The starting design is a 65-residue helical minibinder directed against the Escherichia coli protein TraW.

Target sequence: ADLGTWGDLWPVKEPDMLTVIMQRLTALEQSGEMGRKMDAFKERVIRNSLRPPAVPGIGRTEKYGSRLFDPSVRLAADIRDNEGRVFARQGEVMNPLQYVPFNQTLYFINGDDPAQVAWMKRQTPPTLESKIILVQGSIPEMQKSLDSRVYFDQNGVLCQRLGIDQVPARVSAVPGDRFLKVEFIPAEEGRK

Starting binder sequence: RERERERKILIFLLIFYKFDENELFFELFFGKKKLEKAKKALEKAKDDPNLKSILESVKKAAEKQ

This is the structural model for those sequences.
């Protein structure tokens, strides 16, 4: 029982080949039968554990608004190259947009709000790349509904960093390479 | 020169990577390619004294105040 390969052949129903075939058939049967029970069980467990805690303090956007976000950082100490020369000085403010373009659009939504899901489906991102970030909702259900990868703002870190306290919200670049724009957009208005 | 420009870009990426220490935020802001470049540089720093020295100064510059 000798050959675990499929290719080639050999005369007898070798134990390795039969073993492989039986393993594949068993896996298929388990996937079918146990898959349905496991899918139901996974759905329950996933619903309870892959639905992260909702980000606290996030309301529903009722009126359009916008603000600018400054992504710059201030250095706490000099940065030196390998020869000891100062690359950048303590106290210097460095803005990543001066060096790396922000070529995407970020969307923050509550996935448990059908109006926001519909709003998201109507969006036509102005950039090639865009990302959908949930502040509430089921990740697998939203990936299915939106036919897209979604992210979750675990512990609200992104919202806190960006000053987002209501959703839907949209983050995009603005001319001048100094700021990002954070827009708050009501889901029921005709705005994209 | 091209090589010096690429080194400056790498240092900038490391600065911002260390300021947030959050791969999701970094990826959302800079993209997956820049994240992989920063991670590769961090791995190389284990065996490259020059890059290790630069990384140490970046860590000091990113310390909370």
């Amino acid at each position: 029982a000798d050959l675990g390969t499929w290719g080639d052949l050999w005369p007898v129903k070798e134990p390795d080949m039969l073993t492989v075939i039986m393993q594949r058939l068993t896996a298929l049967e388990q996937s079918g039968e146990m898959g349905r029970k496991m899918d139901a069980f996974k759905e329950r467990v996933i619903r309870n554990s892959l639905r992260p805690p909702a980000v606290p303090g996030i309301g529903r956007t009722e009126k359009y608004g916008s603000r600018l976000f400054d992504p710059s950082v201030r250095l706490a100490a000099d940065i030196r190259d390998n020869e000891g020369r100062v690359f950048a000085r303590q106290g210097e403010v460095m803005n990543p947009l001066q060096y790396v373009p922000f070529n995407q659009t970020l969307y923050f939504i509550n996935g448990d709000d059908p109006a926001q899901v519909a709003w998201m489906k109507r969006q036509t991102p102005p950039t090639l790349e865009s990302k959908i970030i949930l502040v509430q909702g089921s990740i697998p259900e939203m990936q299915k509904s939106l036919d897209s990868r979604v992210y979750f703002d675990q512990n609200g870190v992104l919202c806190q960093r960006l000053g987002i306290d209501q959703v839907p919200a949209r983050v995009s670049a603005v001319p001048g390479d100094r700021f990002l724009k954070v827009e708050f957009i009501p889901a029921e208005e005709g705005r994209k | 020169r091209e090589r010096e420009r690429e080194r400056k870009i790498l240092i900038f990426l490391l600065i911002f990577y260390k300021f947030d220490e959050n791969e999701l935020f970094f990826e959302l802001f800079f993209g997956k390619k820049k994240l992989e470049k920063a991670k590769k540089a961090l791995e190389k720093a284990k065996d490259d004294p020059n890059l290790k020295s630069i990384l140490e100064s970046v860590k000091k510059a990113a310390e909370k105040q």

The binder sits on a largely hydrophobic surface. Its first helix lays Phe12, Ile15, Phe16 and Phe19 across a patch that includes target Val73, Leu75, Phe87 and Met94. In the second helix, Leu24, Phe25 and Leu28 gather around target Leu158, while Phe29 reaches into a neighbouring nonpolar cluster. The third helix touches target Val100, and the fourth runs along the target loop from Ala76 to Asn82. All structures and outcomes described here are computed predictions that no measurement has verified.

Each mutant is built on the current lead, initially the starting design, and every substitution is in the binder.

Mutant p.Ile11Lys + p.Asp20Tyr + p.Leu28Ile, assessed against the target, shows a predicted gain in affinity and becomes the current lead. Binder Lys11 keeps the contact with target Phe87. Tyr20 gives up a salt bridge to target Arg161 but bonds to it through the backbone, while meeting target Val73 and hydrogen-bonding to the Pro71 backbone. Ile28 exchanges target Lys131 and Leu158 for Phe102. This mutant alone cannot apportion the credit.

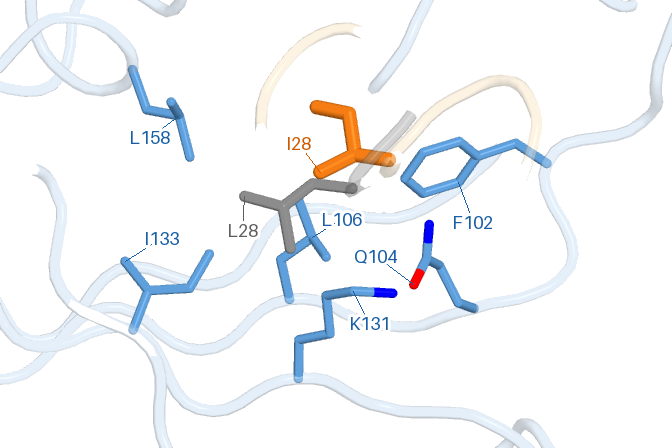
Substitution p.Leu28Ile near target Phe102, Gln104 and Leu106, with the old side chain gray, the new one orange and target residues blue. Only one of the repeated predictions is pictured each time, with dashes for its possible hydrogen bonds; the text goes by what most predictions agree on, which may be fewer bonds.

If p.Ile28Leu is introduced, binding is expected to suffer, so Ile28 stays. Both isomers touch target Leu106 and make a backbone hydrogen bond to Gln104, but leucine meets target Leu158 in place of Phe102. Since their hydrophobicity is similar, isoleucine's branching near the backbone probably fits this site better.

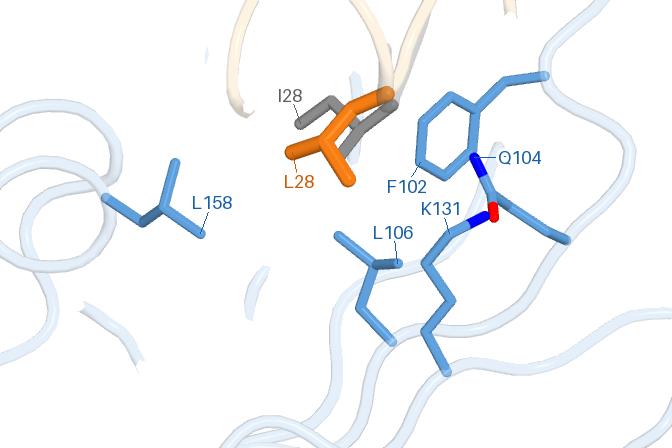
Substitution p.Ile28Leu among target Phe102, Leu106 and Leu158.

Predicted affinity following p.Phe29Met + p.Ser57Trp + p.Ala61Thr turns out lower, and the mutant is dropped. Met29 loses the ring's contacts with target Leu97 and Phe102. In the fourth helix, Trp57 forfeits serine's hydrogen bonds to the target backbone, and Thr61 leaves target Leu75 and Ile79. Poorer nonpolar packing or lost hydrogen bonding could be responsible.

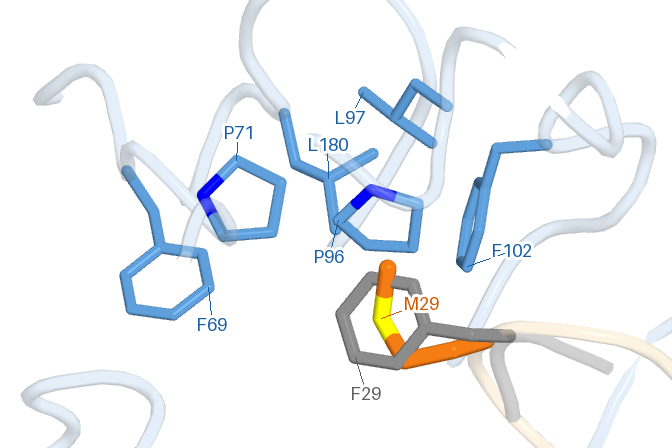
Substitution p.Phe29Met among target Pro71, Pro96, Leu97 and Phe102.

The binder with p.Glu27Trp + p.Phe30Tyr is modelled as a far weaker hit than the current lead and is discarded. In the second helix, Trp27 keeps target Lys131 and adds Leu9 and Tyr151, while Tyr30 still meets target Pro96 and Val100. However, binder Tyr20, Leu24 and Phe29 all lose contacts, suggesting that the added bulk unsettles the surrounding fit.

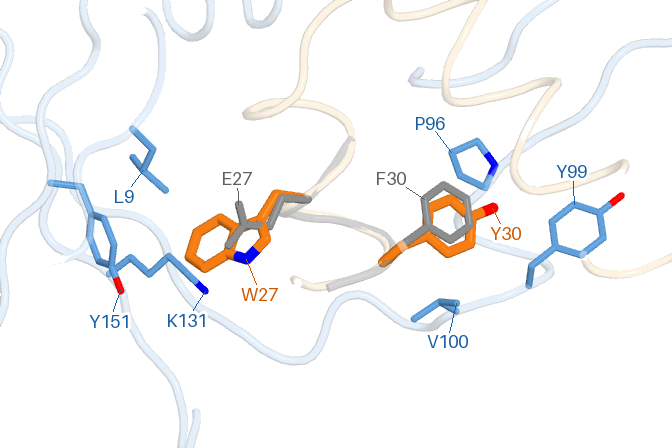
Substitutions p.Glu27Trp + p.Phe30Tyr near target Pro96, Val100, Lys131 and Tyr151, with the old binder overlaid on the new pose.

Against the current lead, p.Asn50Thr likely loses on binding and is not kept. In the fourth helix, threonine touches and hydrogen-bonds to target Asn82 just as asparagine does, so the local contacts do not explain the loss.

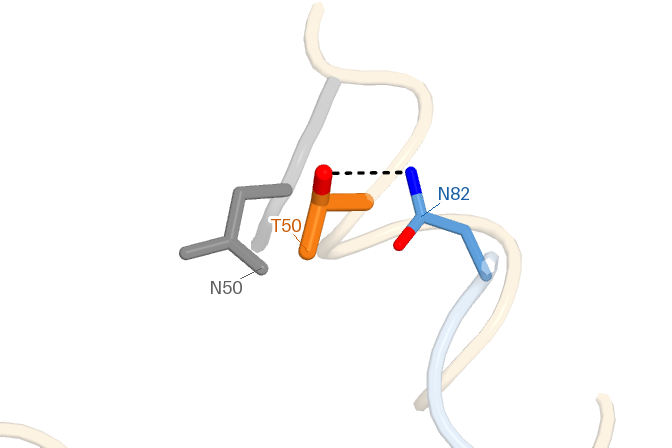
Substitution p.Asn50Thr beside target Asn82.

Mutant p.Asn50Asp registers a computed gain in affinity and becomes the current lead. Aspartate gives up target Asn82 and lies near the like-charged Asp81, which looks unfavourable. Yet binder Pro49 now meets target Asn82, and binder Ser53 gains contact with target Asp81 and a hydrogen bond to the Arg80 backbone. Better seating of these neighbours may outweigh the repulsion.

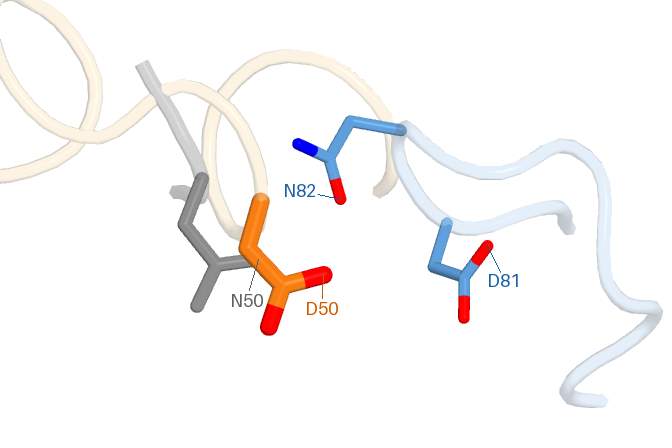
Substitution p.Asn50Asp beside target Asp81 and Asn82.

If p.Phe16Met is introduced, the prediction is essentially no change in binding, and the lead stands. Met16 keeps target Val73 and Pro96 but loses Met94, Asn95 and Tyr99. A flexible hydrophobic chain apparently covers enough of this patch beneath the first helix.

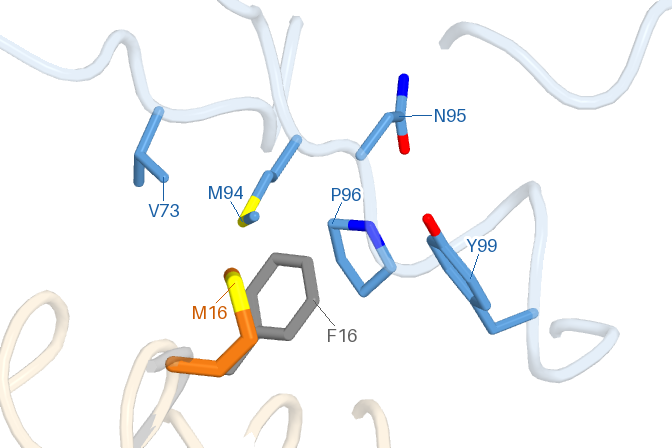
Substitution p.Phe16Met against target Val73, Met94, Pro96 and Tyr99.

Computed affinity following p.Phe29Val + p.Glu43Gln is about the same, and neither substitution is adopted. Val29 retains only target Pro96 from the cluster around the phenyl ring, while position 43, in the third helix, has no lasting target contact in either form. Binder Ile28 picks up target Leu158, but the contacts do not clearly explain why so much lost packing is tolerated.

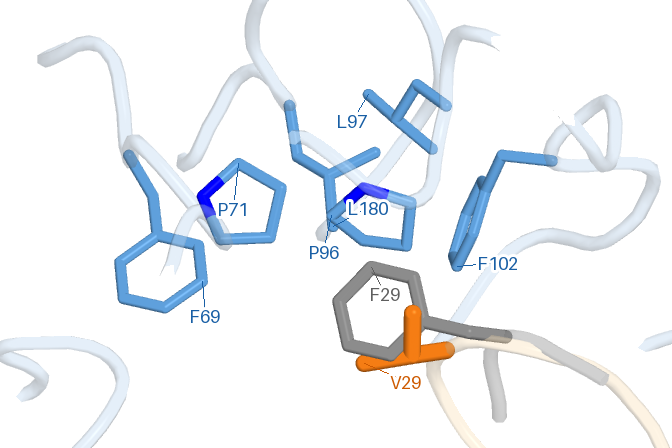
Substitution p.Phe29Val among target Pro71, Pro96, Phe102 and Leu180.

The binder with p.Asp47Thr + p.Ser53Ala is a comparable predicted hit to the current lead, which is retained. Position 47 stays off the interface. Ala53 still rests against target Asp81 and Asn82 but lacks the hydroxyl that bonds to the loop's backbone. Such bonds may bring little net benefit when water can replace them.

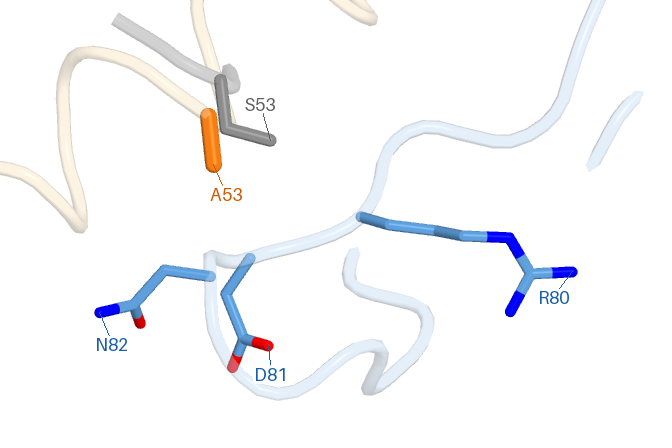
Substitution p.Ser53Ala beside target Arg80, Asp81 and Asn82.

Against the current lead, p.Phe25Leu + p.Ser57Val likely loses heavily on binding and is rejected. Leu25 keeps target Arg161 but no longer reaches Phe69, Leu158 or Leu162. Val57 stays on target Ile79 yet cannot make serine's hydrogen bond to the Arg80 backbone, and binder Phe19 also loses contacts. Several parts of the interface appear to loosen together, so neither substitution can be blamed alone.

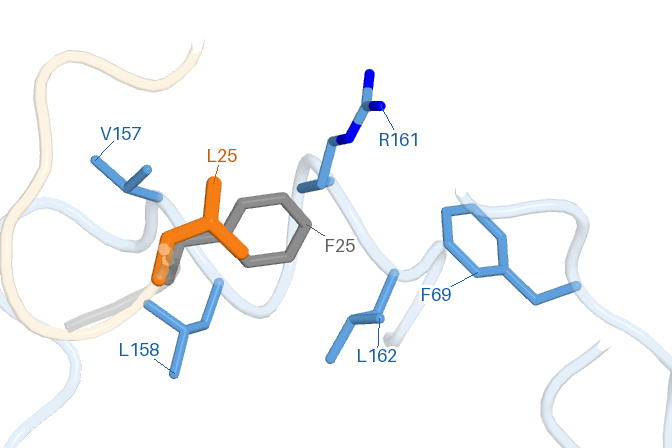
Substitution p.Phe25Leu among target Phe69, Leu158, Arg161 and Leu162.

Mutant p.Phe12Ile + p.Phe25Leu yields a predicted gain in affinity and becomes the current lead. Ile12 holds target Phe87 and Tyr99 while releasing Met94. Leu25 this time keeps both target Leu158 and Arg161, and binder Phe19 and Tyr20 make new contacts with that arginine. Leucine is thus acceptable at position 25 in this setting, which casts suspicion on Val57 in the preceding mutant without proving the case.

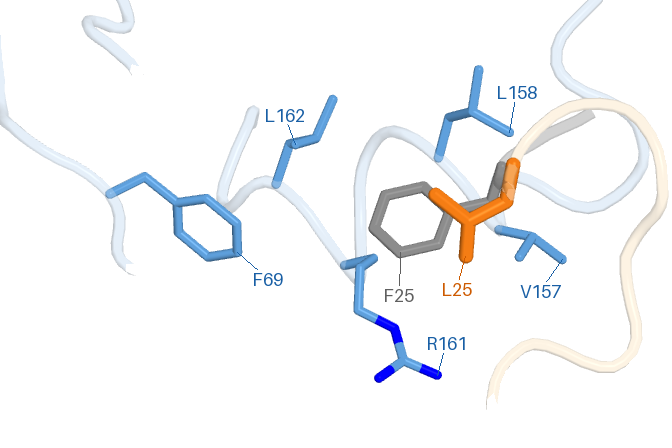
Substitution p.Phe25Leu near target Val157, Leu158 and Arg161.

If p.Ser53Ala is introduced alone, binding is expected to stay much the same, and Ser53 remains. Alanine again preserves contact with target Asp81 and Asn82 while shedding the hydrogen bonds to the loop, supporting the inference that this hydroxyl is dispensable.

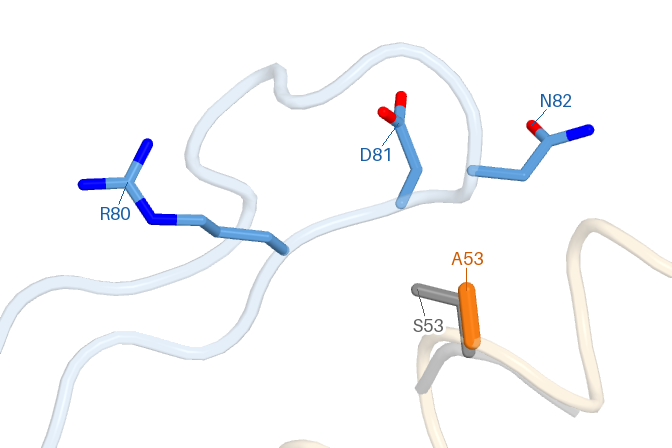
Substitution p.Ser53Ala against target Arg80, Asp81 and Asn82.

Modelled affinity following p.Lys60Ala turns out unchanged, and the lead stands. Either residue only grazes target Ala76 and Ala77, so the long, charged side chain probably contributes little from this part of the fourth helix.

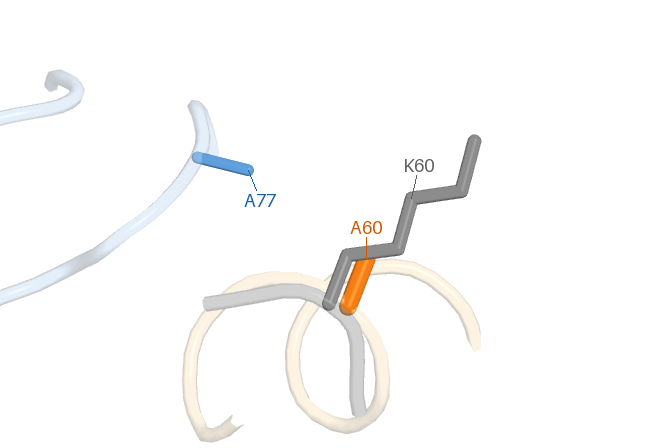
Substitution p.Lys60Ala near target Ala77.

The binder with p.Asp50Asn is predicted to be comparable to the current lead, which keeps Asp50. Asparagine removes the charge near target Asp81 and restores the hydrogen bond to Asn82, while binder Pro49 and Ser53 lose contacts gained earlier. These effects may cancel, and aspartate's earlier advantage seems to depend on the surrounding sequence.

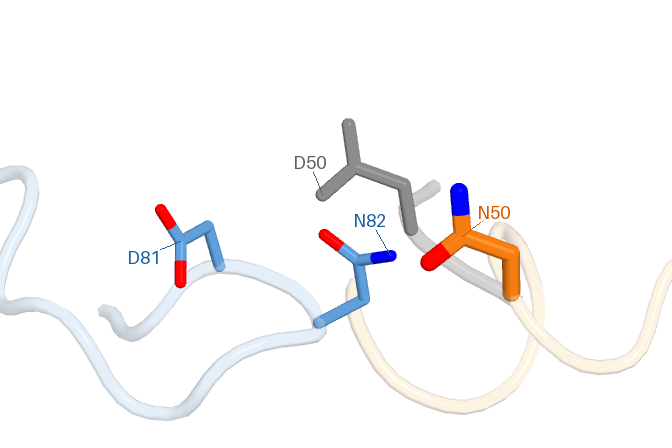
Substitution p.Asp50Asn beside target Asp81 and Asn82.

Against the current lead, p.Lys8Glu + p.Lys37Glu likely ties on binding and is not carried forward. Glu8 lies against target Phe87 as lysine does, and position 37 has no persistent partner on the target. The contact at position 8 probably relies on methylene groups, which both residues offer despite their opposite charges.

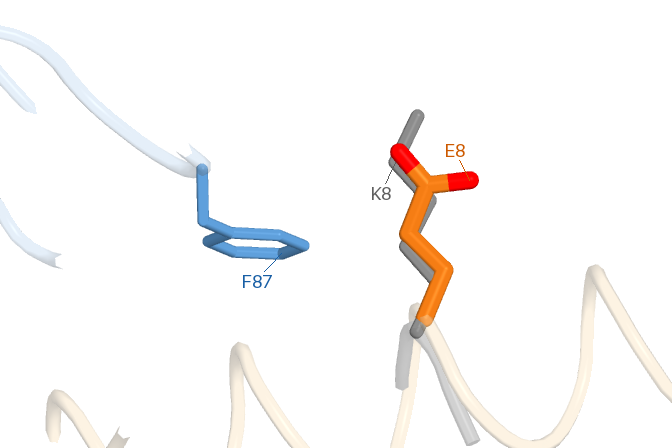
Substitution p.Lys8Glu beside target Phe87.

Mutant p.Leu24Val shows no appreciable change in computed affinity, leaving the lead in place. The shorter side chain loses target Tyr151 but keeps Leu158, and binder Tyr20 regains its hydrogen bond to the target Pro71 backbone. A smaller aliphatic residue appears sufficient here.

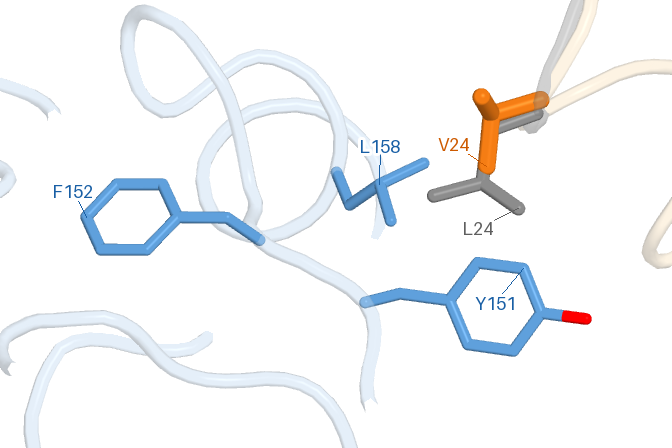
Substitution p.Leu24Val near target Tyr151, Phe152 and Leu158.

If p.Ala61Phe is introduced, the predicted verdict for binding is no real change, and Ala61 stays. The ring keeps target Leu75 and reaches Val73 and Met94, at the cost of Ala77, Ile79 and the backbone hydrogen bond with Ala76. Binder Phe16 and Phe19 lose contacts on the same patch, so the ring may simply take over surface that was already covered.

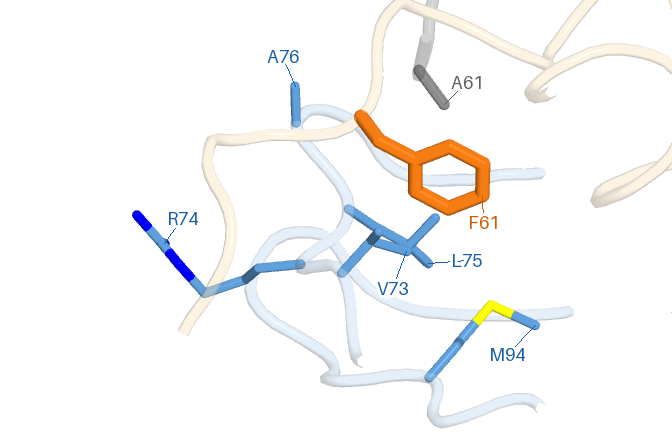
Substitution p.Ala61Phe near target Val73, Leu75 and Met94, with the old binder overlaid on the new pose.

Predicted affinity following p.Leu24Met + p.Lys60Tyr + p.Ala61Trp comes out lower, and the lead is retained. Met24 adds target Leu9 and Ile133, whereas Tyr60 finds no stable partner. Trp61 spreads along target Arg74 to Ala77 but loses Ile79 and the backbone bond with Ala76. Binder Phe19 leaves target Arg74 and Leu75, perhaps crowded out by the indole, although the substitutions' effects cannot be separated.

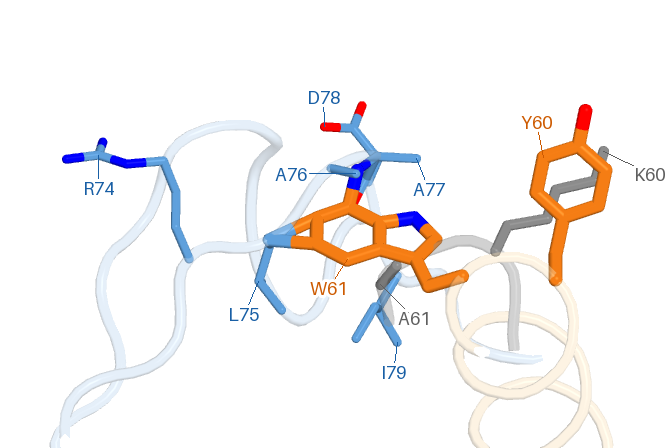
Substitutions p.Lys60Tyr + p.Ala61Trp along target Arg74 to Ile79.

The binder with p.Lys8Glu + p.Leu13Ala is modelled as a weaker hit than the current lead and is set aside. Glu8 now only brushes target Phe87, and position 13 makes no sustained target contact before or after. Because Glu8 is tolerated in another pairing, Leu13 may help support the binder's own fold, but no mutant tests it alone.

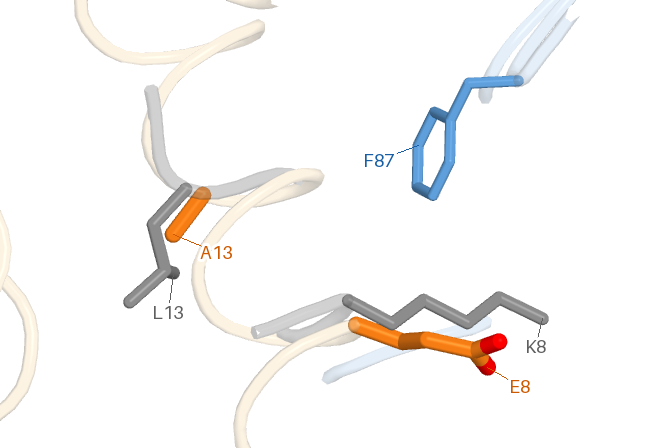
Substitutions p.Lys8Glu + p.Leu13Ala with target Phe87.

The best design overall is therefore p.Ile11Lys + p.Phe12Ile + p.Asp20Tyr + p.Phe25Leu + p.Leu28Ile + p.Asn50Asp. It is predicted to bind far better than the starting design, and its interface is modelled with confidence.

Final binder sequence: RERERERKILKILLIFYKFYENELLFEIFFGKKKLEKAKKALEKAKDDPDLKSILESVKKAAEKQ

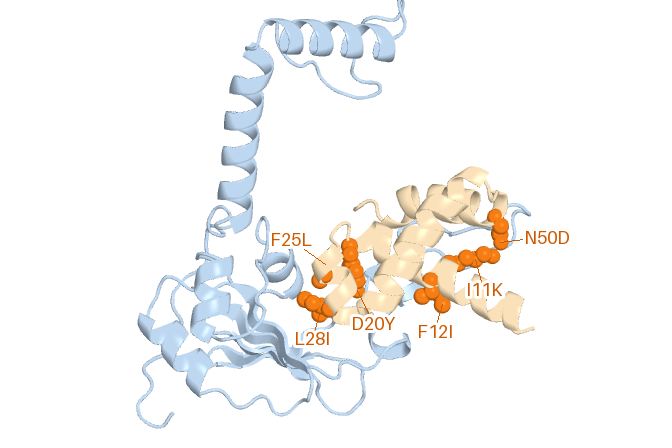
The final complex, with the target pale blue, the binder pale orange and side chains that differ from the start as orange spheres.

The predictions favour a binder that covers TraW's nonpolar surface with well-fitted hydrophobic side chains. Binder positions 12, 15, 16 and 19 carry the contact around target Val73, Phe87 and Met94, while positions 24, 25, 28, 29 and 30 span target Pro96, Leu106 and Leu158. The clearest preference there is isoleucine over leucine at 28. Rings are not always needed: Ile12 and Leu25 are favoured together, Met16 is tolerated, and so is Val29 in the pairing tried. Tyr20, beside target Arg161, and Lys11 are supported only as part of a combination.

Along the target loop from Ala76 to Asn82, the predictions favour keeping small binder residues, with Ser57 bonding through its hydroxyl and Ala61 through its backbone, although Phe61 ties. Binder position 50 suits aspartate or asparagine better than threonine, and positions 53 and 60 accept alanine. The changes to avoid, each seen only in combination, are tryptophan at 27, 57 or 61, tyrosine at 30, valine at 57 and truncation of Leu13. Added bulk often gains contacts in one place while costing them elsewhere, so a substitution is best judged by how the whole binder sits afterwards.